# Substitutions in a nanobody against a DUF5640 protein

The target is a DUF5640 domain-containing protein from Pseudomonadota.

Target sequence: MQERLERDAPLPTEMQGHWVDVDDPSTGLVVSGGEVTYSGQGVDYDYKLIGQADGAVTVSLKVNDESKDDTFQRSNITELVITPDGELHAYNVKFASQFARVSR

Starting nanobody (numbered sequentially, as is the target): QLQLVESGGGLVQAGGSLRLSCTASGFTFGMGWFRQGPGKEREFVASIGYGGVYSYYADSVKGRFTISRDNAKNTLYLQMNSLKSEDTAVYYCAASVYAYSTEEEHYAYWGKGTRVTVSS

Here is the predicted structure of the unmutated complex.
Amino acid sequence: MQERLERDAPLPTEMQGHWVDVDDPSTGLVVSGGEVTYSGQGVDYDYKLIGQADGAVTVSLKVNDESKDDTFQRSNITELVITPDGELHAYNVKFASQFARVSR
Amino acid sequence: QLQLVESGGGLVQAGGSLRLSCTASGFTFGMGWFRQGPGKEREFVASIGYGGVYSYYADSVKGRFTISRDNAKNTLYLQMNSLKSEDTAVYYCAASVYAYSTEEEHYAYWGKGTRVTVSS
Repeated sequence: MQERLERDAPLPTEMQGHWVDVDDPSTGLVVSGGEVTYSGQGVDYDYKLIGQADGAVTVSLKVNDESKDDTFQRSNITELVITPDGELHAYNVKFASQFARVSR
Repeated sequence: QLQLVESGGGLVQAGGSLRLSCTASGFTFGMGWFRQGPGKEREFVASIGYGGVYSYYADSVKGRFTISRDNAKNTLYLQMNSLKSEDTAVYYCAASVYAYSTEEEHYAYWGKGTRVTVSS
């Protein structure tokens, strides 16, 4: 079951905050409300699909213009997943990275 | 080690349908189907991300095949409709630690394959 929300709506609480790539601490992921910033670059998406099952939380970032969907998938993070263990994974058709929450 | 087991292959008439399944022994991110026809190199068929929202298809199967997954069951599916003799192949389930890639080298785990034969 997935819920469709516009960009302005926040991503799930479990995803909010500052994260760093576990293999490259200089690469960050920031989720603030509905905004997703990867390595200093905001993901320019229009709406999101949110799912929850078996302790995992997923977000798929979508664009309204279907003709741009392929280019979007190659240039931007398209899906974020929080595992039951609290690990954040974010990826697109070309890459995937695991992120750890920045300690305060 | 992660293990992948395909099922659902068999003999089917051209124009028919078949549904392949692949059960994974554990958690996976990207998953895909590849196939190897007689005398041919293994080729990409379809891939899907963990969320089940984003998928990618080879041009030769677009509109006829549908990839899907059920994460509660750790199972990947390939619904194959309007089958052609050219679809005859051993179909392989694959799992990636990377995204839902079209590139074979991004897939670290492979099933043994299930044979599909499409008779004319």

All structures and binding effects described here are computed predictions rather than measurements.

## Tyr54Ser + Tyr107Phe

The Tyr54Ser + Tyr107Phe variant is predicted to bind less tightly than the parent sequence, here the starting nanobody. Binder Tyr54 hydrogen-bonds to the backbone of target Leu61 and rests against Lys62, Gln73, Thr78 and Glu79, while binder Tyr107 makes no consistent contact. Serine is probably too short to cover that surface, but the variant cannot be placed reliably on the target, and the two effects cannot be separated.

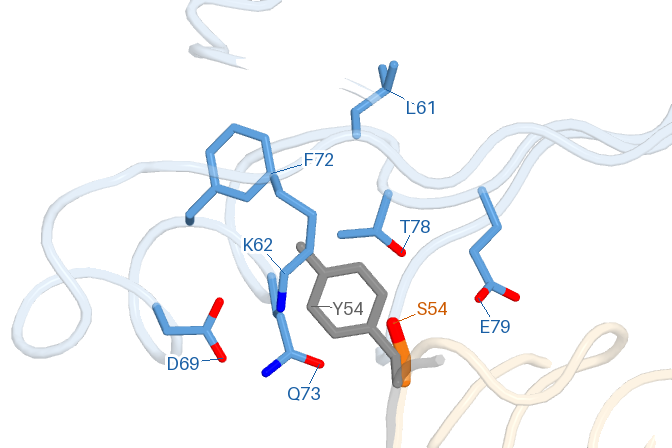
Tyr54Ser laid onto the parent pose near target Leu61, Lys62 and Gln73, with the old side chain gray, the new one orange and target residues blue. Dashes in these pictures mark polar contacts in a single prediction; the description keeps to bonds found in a majority of the models.

## Tyr56Gly + Ser101Gly

Where Tyr56Gly + Ser101Gly is made, predicted affinity is roughly preserved. Removing the side chain of binder Tyr56 costs a hydrogen bond to target Asp70. Meanwhile, binder Gly101 forms a backbone-to-backbone hydrogen bond with target Val93, which the serine only grazes. Loss and gain may cancel, and the parent sequence is kept.

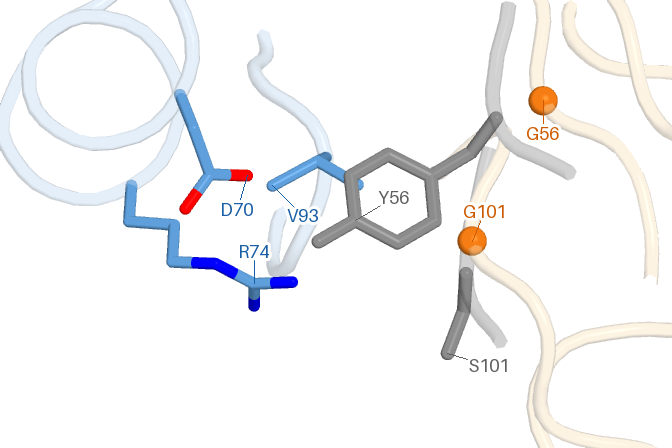
Tyr56Gly + Ser101Gly, with target Asp70, Arg74 and Val93.

## Tyr56Gly

Between Tyr56Gly alone and the parent sequence, predicted binding favors the parent. Glycine cannot supply the side-chain hydrogen bond to target Asp70, and no dependable pose emerges. The comparison suggests that Ser101Gly compensates in the previous variant: a neutral pair can hide opposing effects.

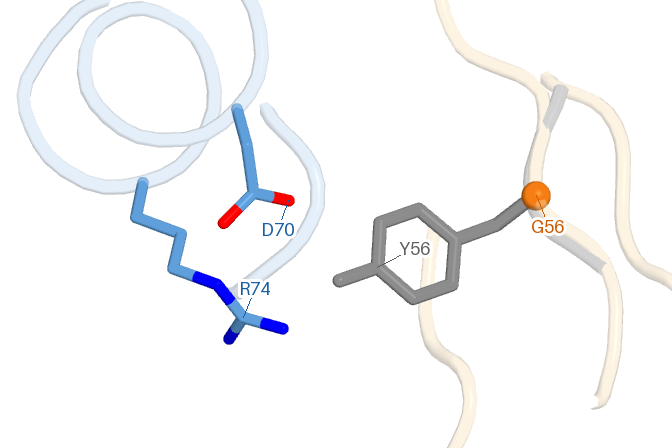
Tyr56Gly laid onto the parent pose, with target Asp70 and Arg74.

## Tyr56His

The modelled complex with the Tyr56His variant is less tight than with the parent sequence. Histidine keeps a ring and can form hydrogen bonds, but it is shorter than tyrosine and may not reach target Asp70. The pose is too uncertain to confirm this.

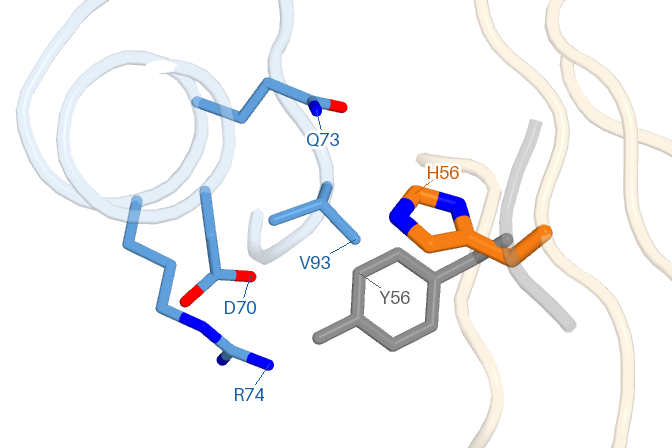
Tyr56His, with target Asp70, Gln73, Arg74 and Val93.

## Val53Asp + Tyr54Ser

With Val53Asp + Tyr54Ser, computed affinity slips. Binder Val53 sits against target Leu49, Ser60 and Lys62, beside the patch covered by binder Tyr54. The pair replaces both packing side chains with small polar ones, which may explain why the nanobody finds no well-defined position.

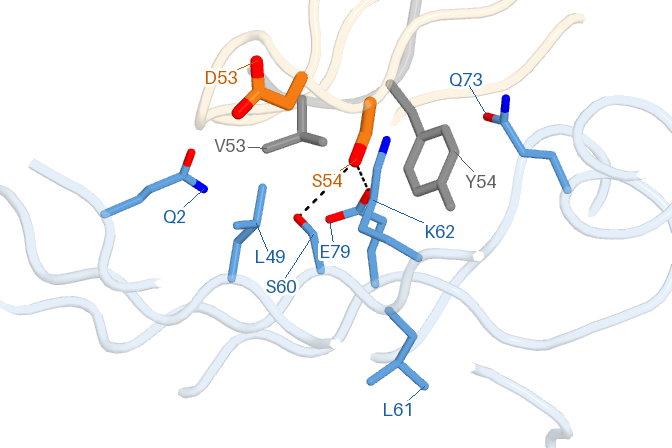
Val53Asp + Tyr54Ser, with target Leu49, Ser60, Lys62 and Gln73.

## Val53Asp

Val53Asp against the parent sequence: the predicted advantage goes to the parent. Even with binder Tyr54 intact, the pose is unreliable. Although target Lys62 offers an opposite charge, the site seems to prefer nonpolar packing, perhaps because stripping water from a carboxylate beside target Leu49 is costly.

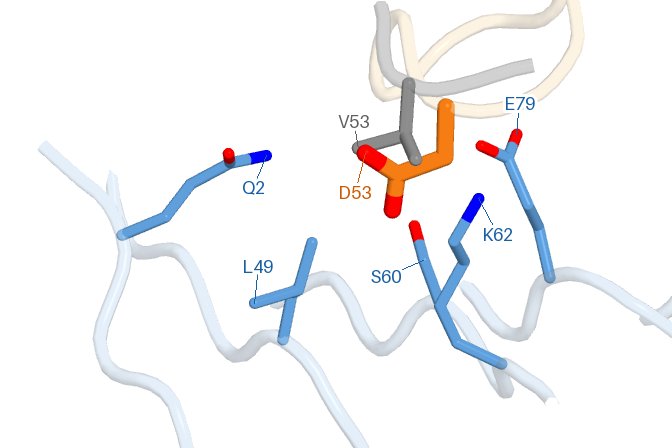
Val53Asp laid onto the parent pose, with target Leu49, Ser60 and Lys62.

## Tyr54Arg

The Tyr54Arg variant is expected to bind less tightly than the parent sequence. A neutral ring lying against target Lys62 becomes a long, flexible, positively charged side chain. Repulsion from that lysine is plausible, though there is no trustworthy pose in which to check it.

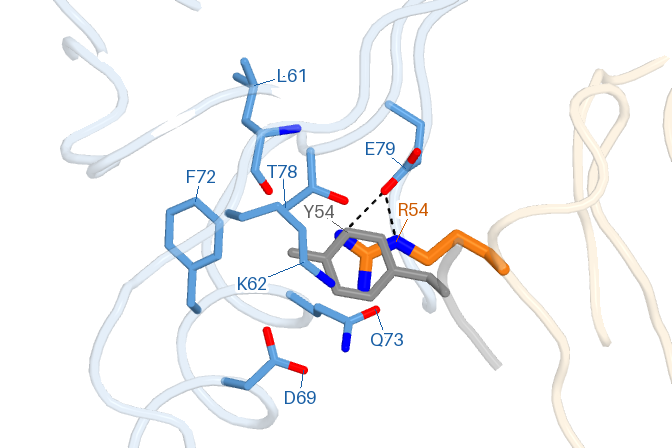
Tyr54Arg, with target Lys62, Gln73, Thr78 and Glu79.

## Tyr54Ser + Ala99Arg

Where Tyr54Ser + Ala99Arg is made, predicted affinity falls. Binder Ala99 tucks against target Tyr91 and Asn92, where arginine may be too bulky. Because the binder also loses its Tyr54 ring and the new contacts are unresolved, neither substitution can be blamed alone.

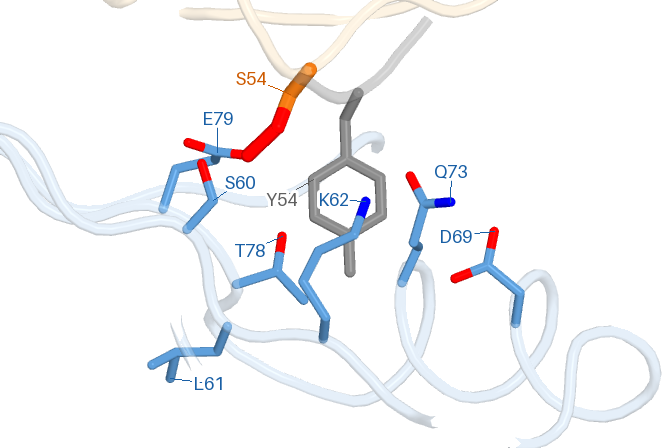
Tyr54Ser, with target Leu61, Lys62, Gln73 and Thr78.

## Val97Ile + Tyr100Lys

Set against Val97Ile + Tyr100Lys, the parent sequence has the advantage in computed binding. Binder Val97 only brushes target Ala96. Binder Tyr100, however, hydrogen-bonds to target Gln73 and Thr78 and lies against Gln73, Tyr91, Asn92 and Val93. Lysine cannot reproduce a flat ring tipped with a hydroxyl, but the variant neither isolates that change nor yields a convincing pose.

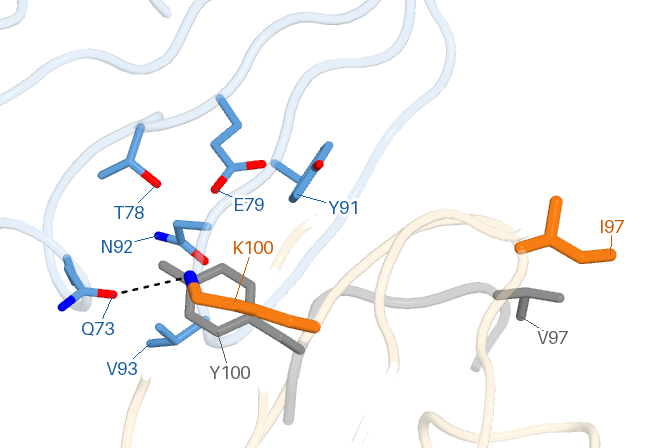
Val97Ile + Tyr100Lys, with target Gln73, Thr78, Tyr91 and Val93.

## Tyr54Asp + Tyr100Trp

The Tyr54Asp + Tyr100Trp variant is predicted to bind about as tightly as the parent sequence. Binder Asp54 forms a salt bridge with target Lys62, though it also approaches the like-charged target Asp70. Binder Trp100 lacks the tyrosine's hydrogen bonds and only skims target Gln73 and Val93.

The nanobody shifts, so that its Val53 leaves target Ser60 and engages Gln2, and its Tyr50 leaves target Thr58. These changes appear to balance, and the pair is not carried forward.

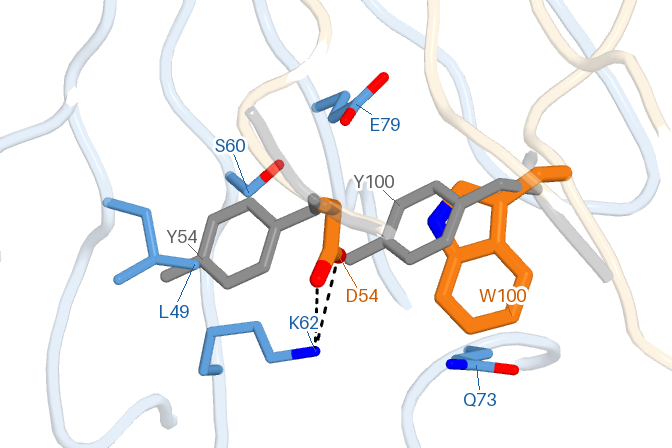
Tyr54Asp + Tyr100Trp, with the parent laid onto the new pose near target Lys62, Gln73 and Glu79.

## Gly51Ser

With Gly51Ser, predicted affinity climbs. Binder Gly51 offers only a backbone hydrogen bond to target Glu79. Serine keeps it, adds side-chain hydrogen bonds to target Ser60 and Glu79, and fits against Thr58. A small hydroxyl group seems to suit this polar stretch of strand surface, outweighing the lost packing between binder Tyr54 and target Glu79. This variant becomes the parent sequence.

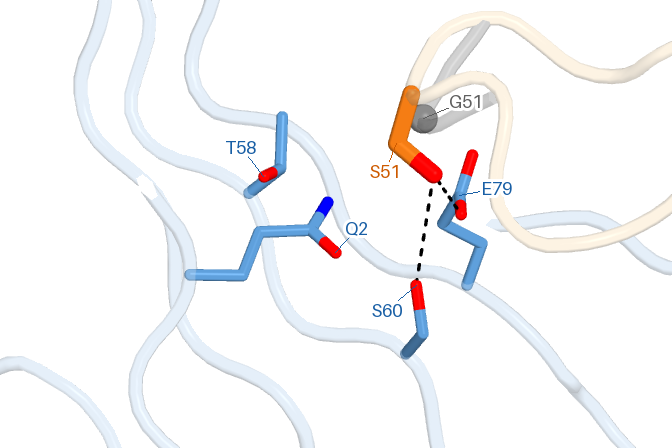
Gly51Ser, with target Thr58, Ser60 and Glu79.

## Tyr54Asn + Ser55Thr

Tyr54Asn + Ser55Thr against the new parent sequence: a large predicted advantage to the variant. Binder Asn54 exchanges the tyrosine's contacts for hydrogen bonds to target Glu79 and the backbone of Thr78. Binder Thr55 bonds through its backbone to target Gln73, whereas the serine has no lasting contact.

The pose also moves. Binder Phe27 leaves target Thr83 for Ala53 and Asp54, and binder Val53 gains a backbone hydrogen bond to target Lys62. Binder Phe29 parts from target His89, and binder Tyr50 loses its backbone bond to target Tyr91. The benefit may come from this overall reseating and cannot be assigned to either substitution. Both are carried forward.

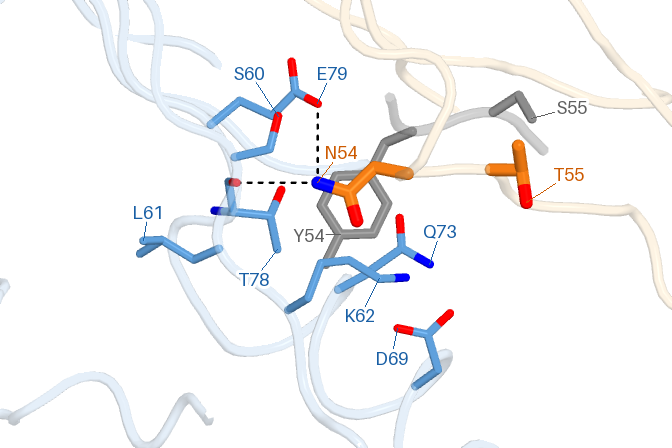
Tyr54Asn + Ser55Thr, with target Lys62, Gln73, Thr78 and Glu79.

## Val97Lys + His106Tyr

The modelled complex with Val97Lys + His106Tyr is tighter than with the parent sequence. Binder His106 hardly reaches target Lys94 and Phe95, whereas Tyr106 settles against target Phe95 and Ala96, a nonpolar surface suited to a larger ring. Binder position 97 has no persistent contact before or after. The contacts point toward the tyrosine, but only the pair is tested, and both join the parent sequence.

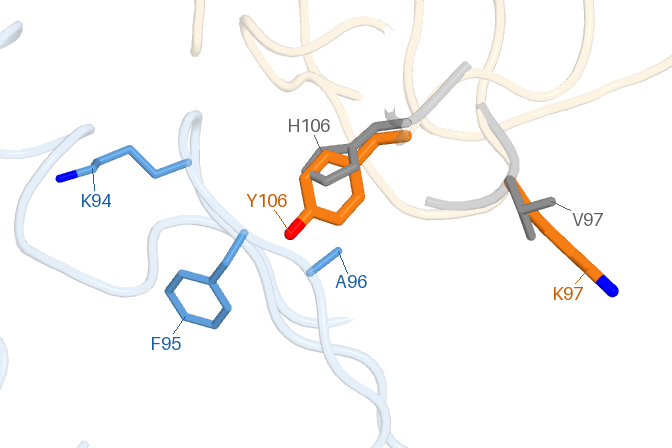
Val97Lys + His106Tyr, with target Lys94, Phe95 and Ala96.

## Asn54Asp + Tyr106Glu

Where Asn54Asp + Tyr106Glu is made, predicted affinity drops sharply. Binder Asn54 hydrogen-bonds to the backbone of target Thr78, and aspartate lacks its amide donor. Binder Glu106 puts a charge in place of the ring covering target Phe95 and Ala96. Either could matter, and no reliable pose distinguishes them. Aspartate at 54 is tolerated in the earlier pairing with Tyr100Trp, so it is not necessarily harmful in every setting.

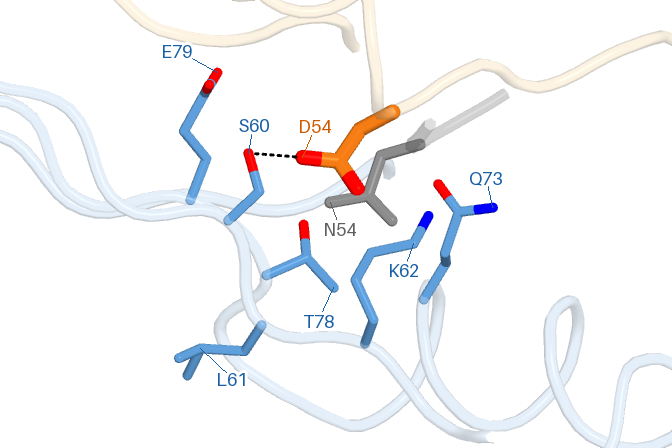
Asn54Asp, with target Lys62, Gln73, Thr78 and Glu79.

## Tyr56Ser + Ser101Val

Between Tyr56Ser + Ser101Val and the parent sequence, computed binding strongly favors the parent. In this parent, binder Tyr56 spans target Asp70, Gln73, Arg74 and Val93 and hydrogen-bonds to Arg74, while binder Ser101 bonds to the backbone of target Val93. The pair removes both a broad ring and the serine hydroxyl, which may be why the variant lacks a clear binding mode.

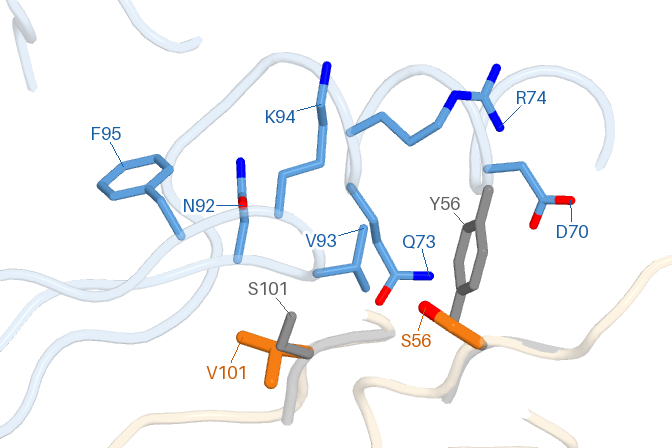
Tyr56Ser + Ser101Val laid onto the parent pose, with target Asp70, Gln73, Arg74 and Val93.

## Thr102Arg

The Thr102Arg variant is predicted to bind far less tightly than the parent sequence. Binder Arg102 keeps the backbone-to-backbone hydrogen bond with target Val93 but brings a positive charge near target Lys94. Repulsion is the likeliest cause. New hydrogen bonds from binder Tyr56 to target Asp70 and from the backbone of binder Tyr98 to target Tyr91 do not make up for the loss, and the parent sequence stands.

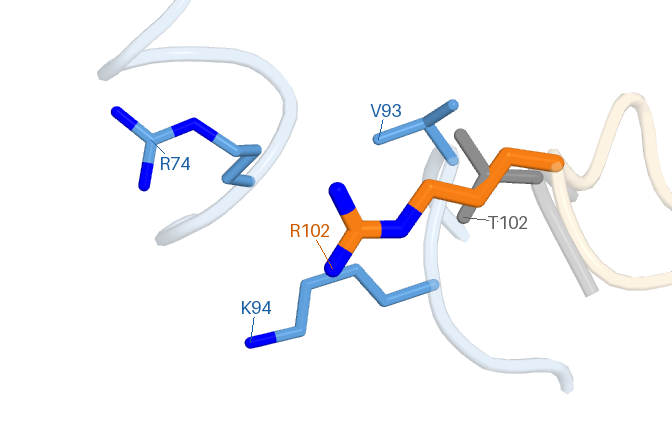
Thr102Arg, with target Arg74, Val93 and Lys94.

## Gly51Ser + Tyr54Asn + Ser55Thr + Val97Lys + His106Tyr

The best design in the series carries these five substitutions. It is predicted to bind far more tightly than the starting nanobody, with a confidently modelled interface.

Final sequence: QLQLVESGGGLVQAGGSLRLSCTASGFTFGMGWFRQGPGKEREFVASIGYSGVNTYYADSVKGRFTISRDNAKNTLYLQMNSLKSEDTAVYYCAASKYAYSTEEEYYAYWGKGTRVTVSS

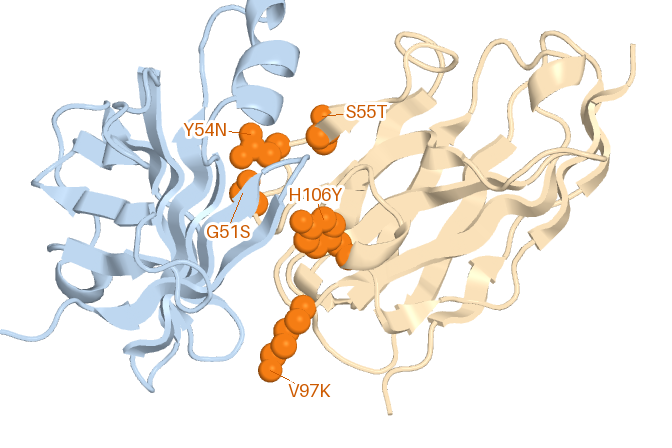
The final complex, with the target pale blue, the binder pale orange and side chains that differ from the start as orange spheres.

## What the target wants from a binder

The predictions favor compact polar residues facing target Ser60, Gln73 and Thr78: serine at binder position 51, and asparagine at 54 paired with threonine at 55. At binder position 53 they favor nonpolar valine, against target Leu49 and Lys62.

Aromatic side chains supply much of the modelled packing. Binder Tyr56 covers the target's helical Asp70, Gln73 and Arg74. Binder Tyr100 bonds to target Gln73 and Thr78 while resting on Tyr91 through Val93, and binder Tyr106 covers target Phe95 and Ala96. Binder Ser101 and Thr102 hold the backbone of target Val93. The binder's Phe27, Phe29, Tyr50 and Tyr98 add packing, and its own Lys62 forms a salt bridge with target Asp70, though no variant tests these positions.

The predictions disfavor shrinking binder Tyr56 without compensation, and they disfavor aspartate at 53 and arginine at 54 or 102, the latter two both near target lysines. Serine at 54, lysine at 100 and glutamate at 106 also look unfavorable, although that evidence comes only from pairs. Overall, the modelled site favors well-fitted rings and neutral hydrogen-bonding groups over added charge at the contact surface.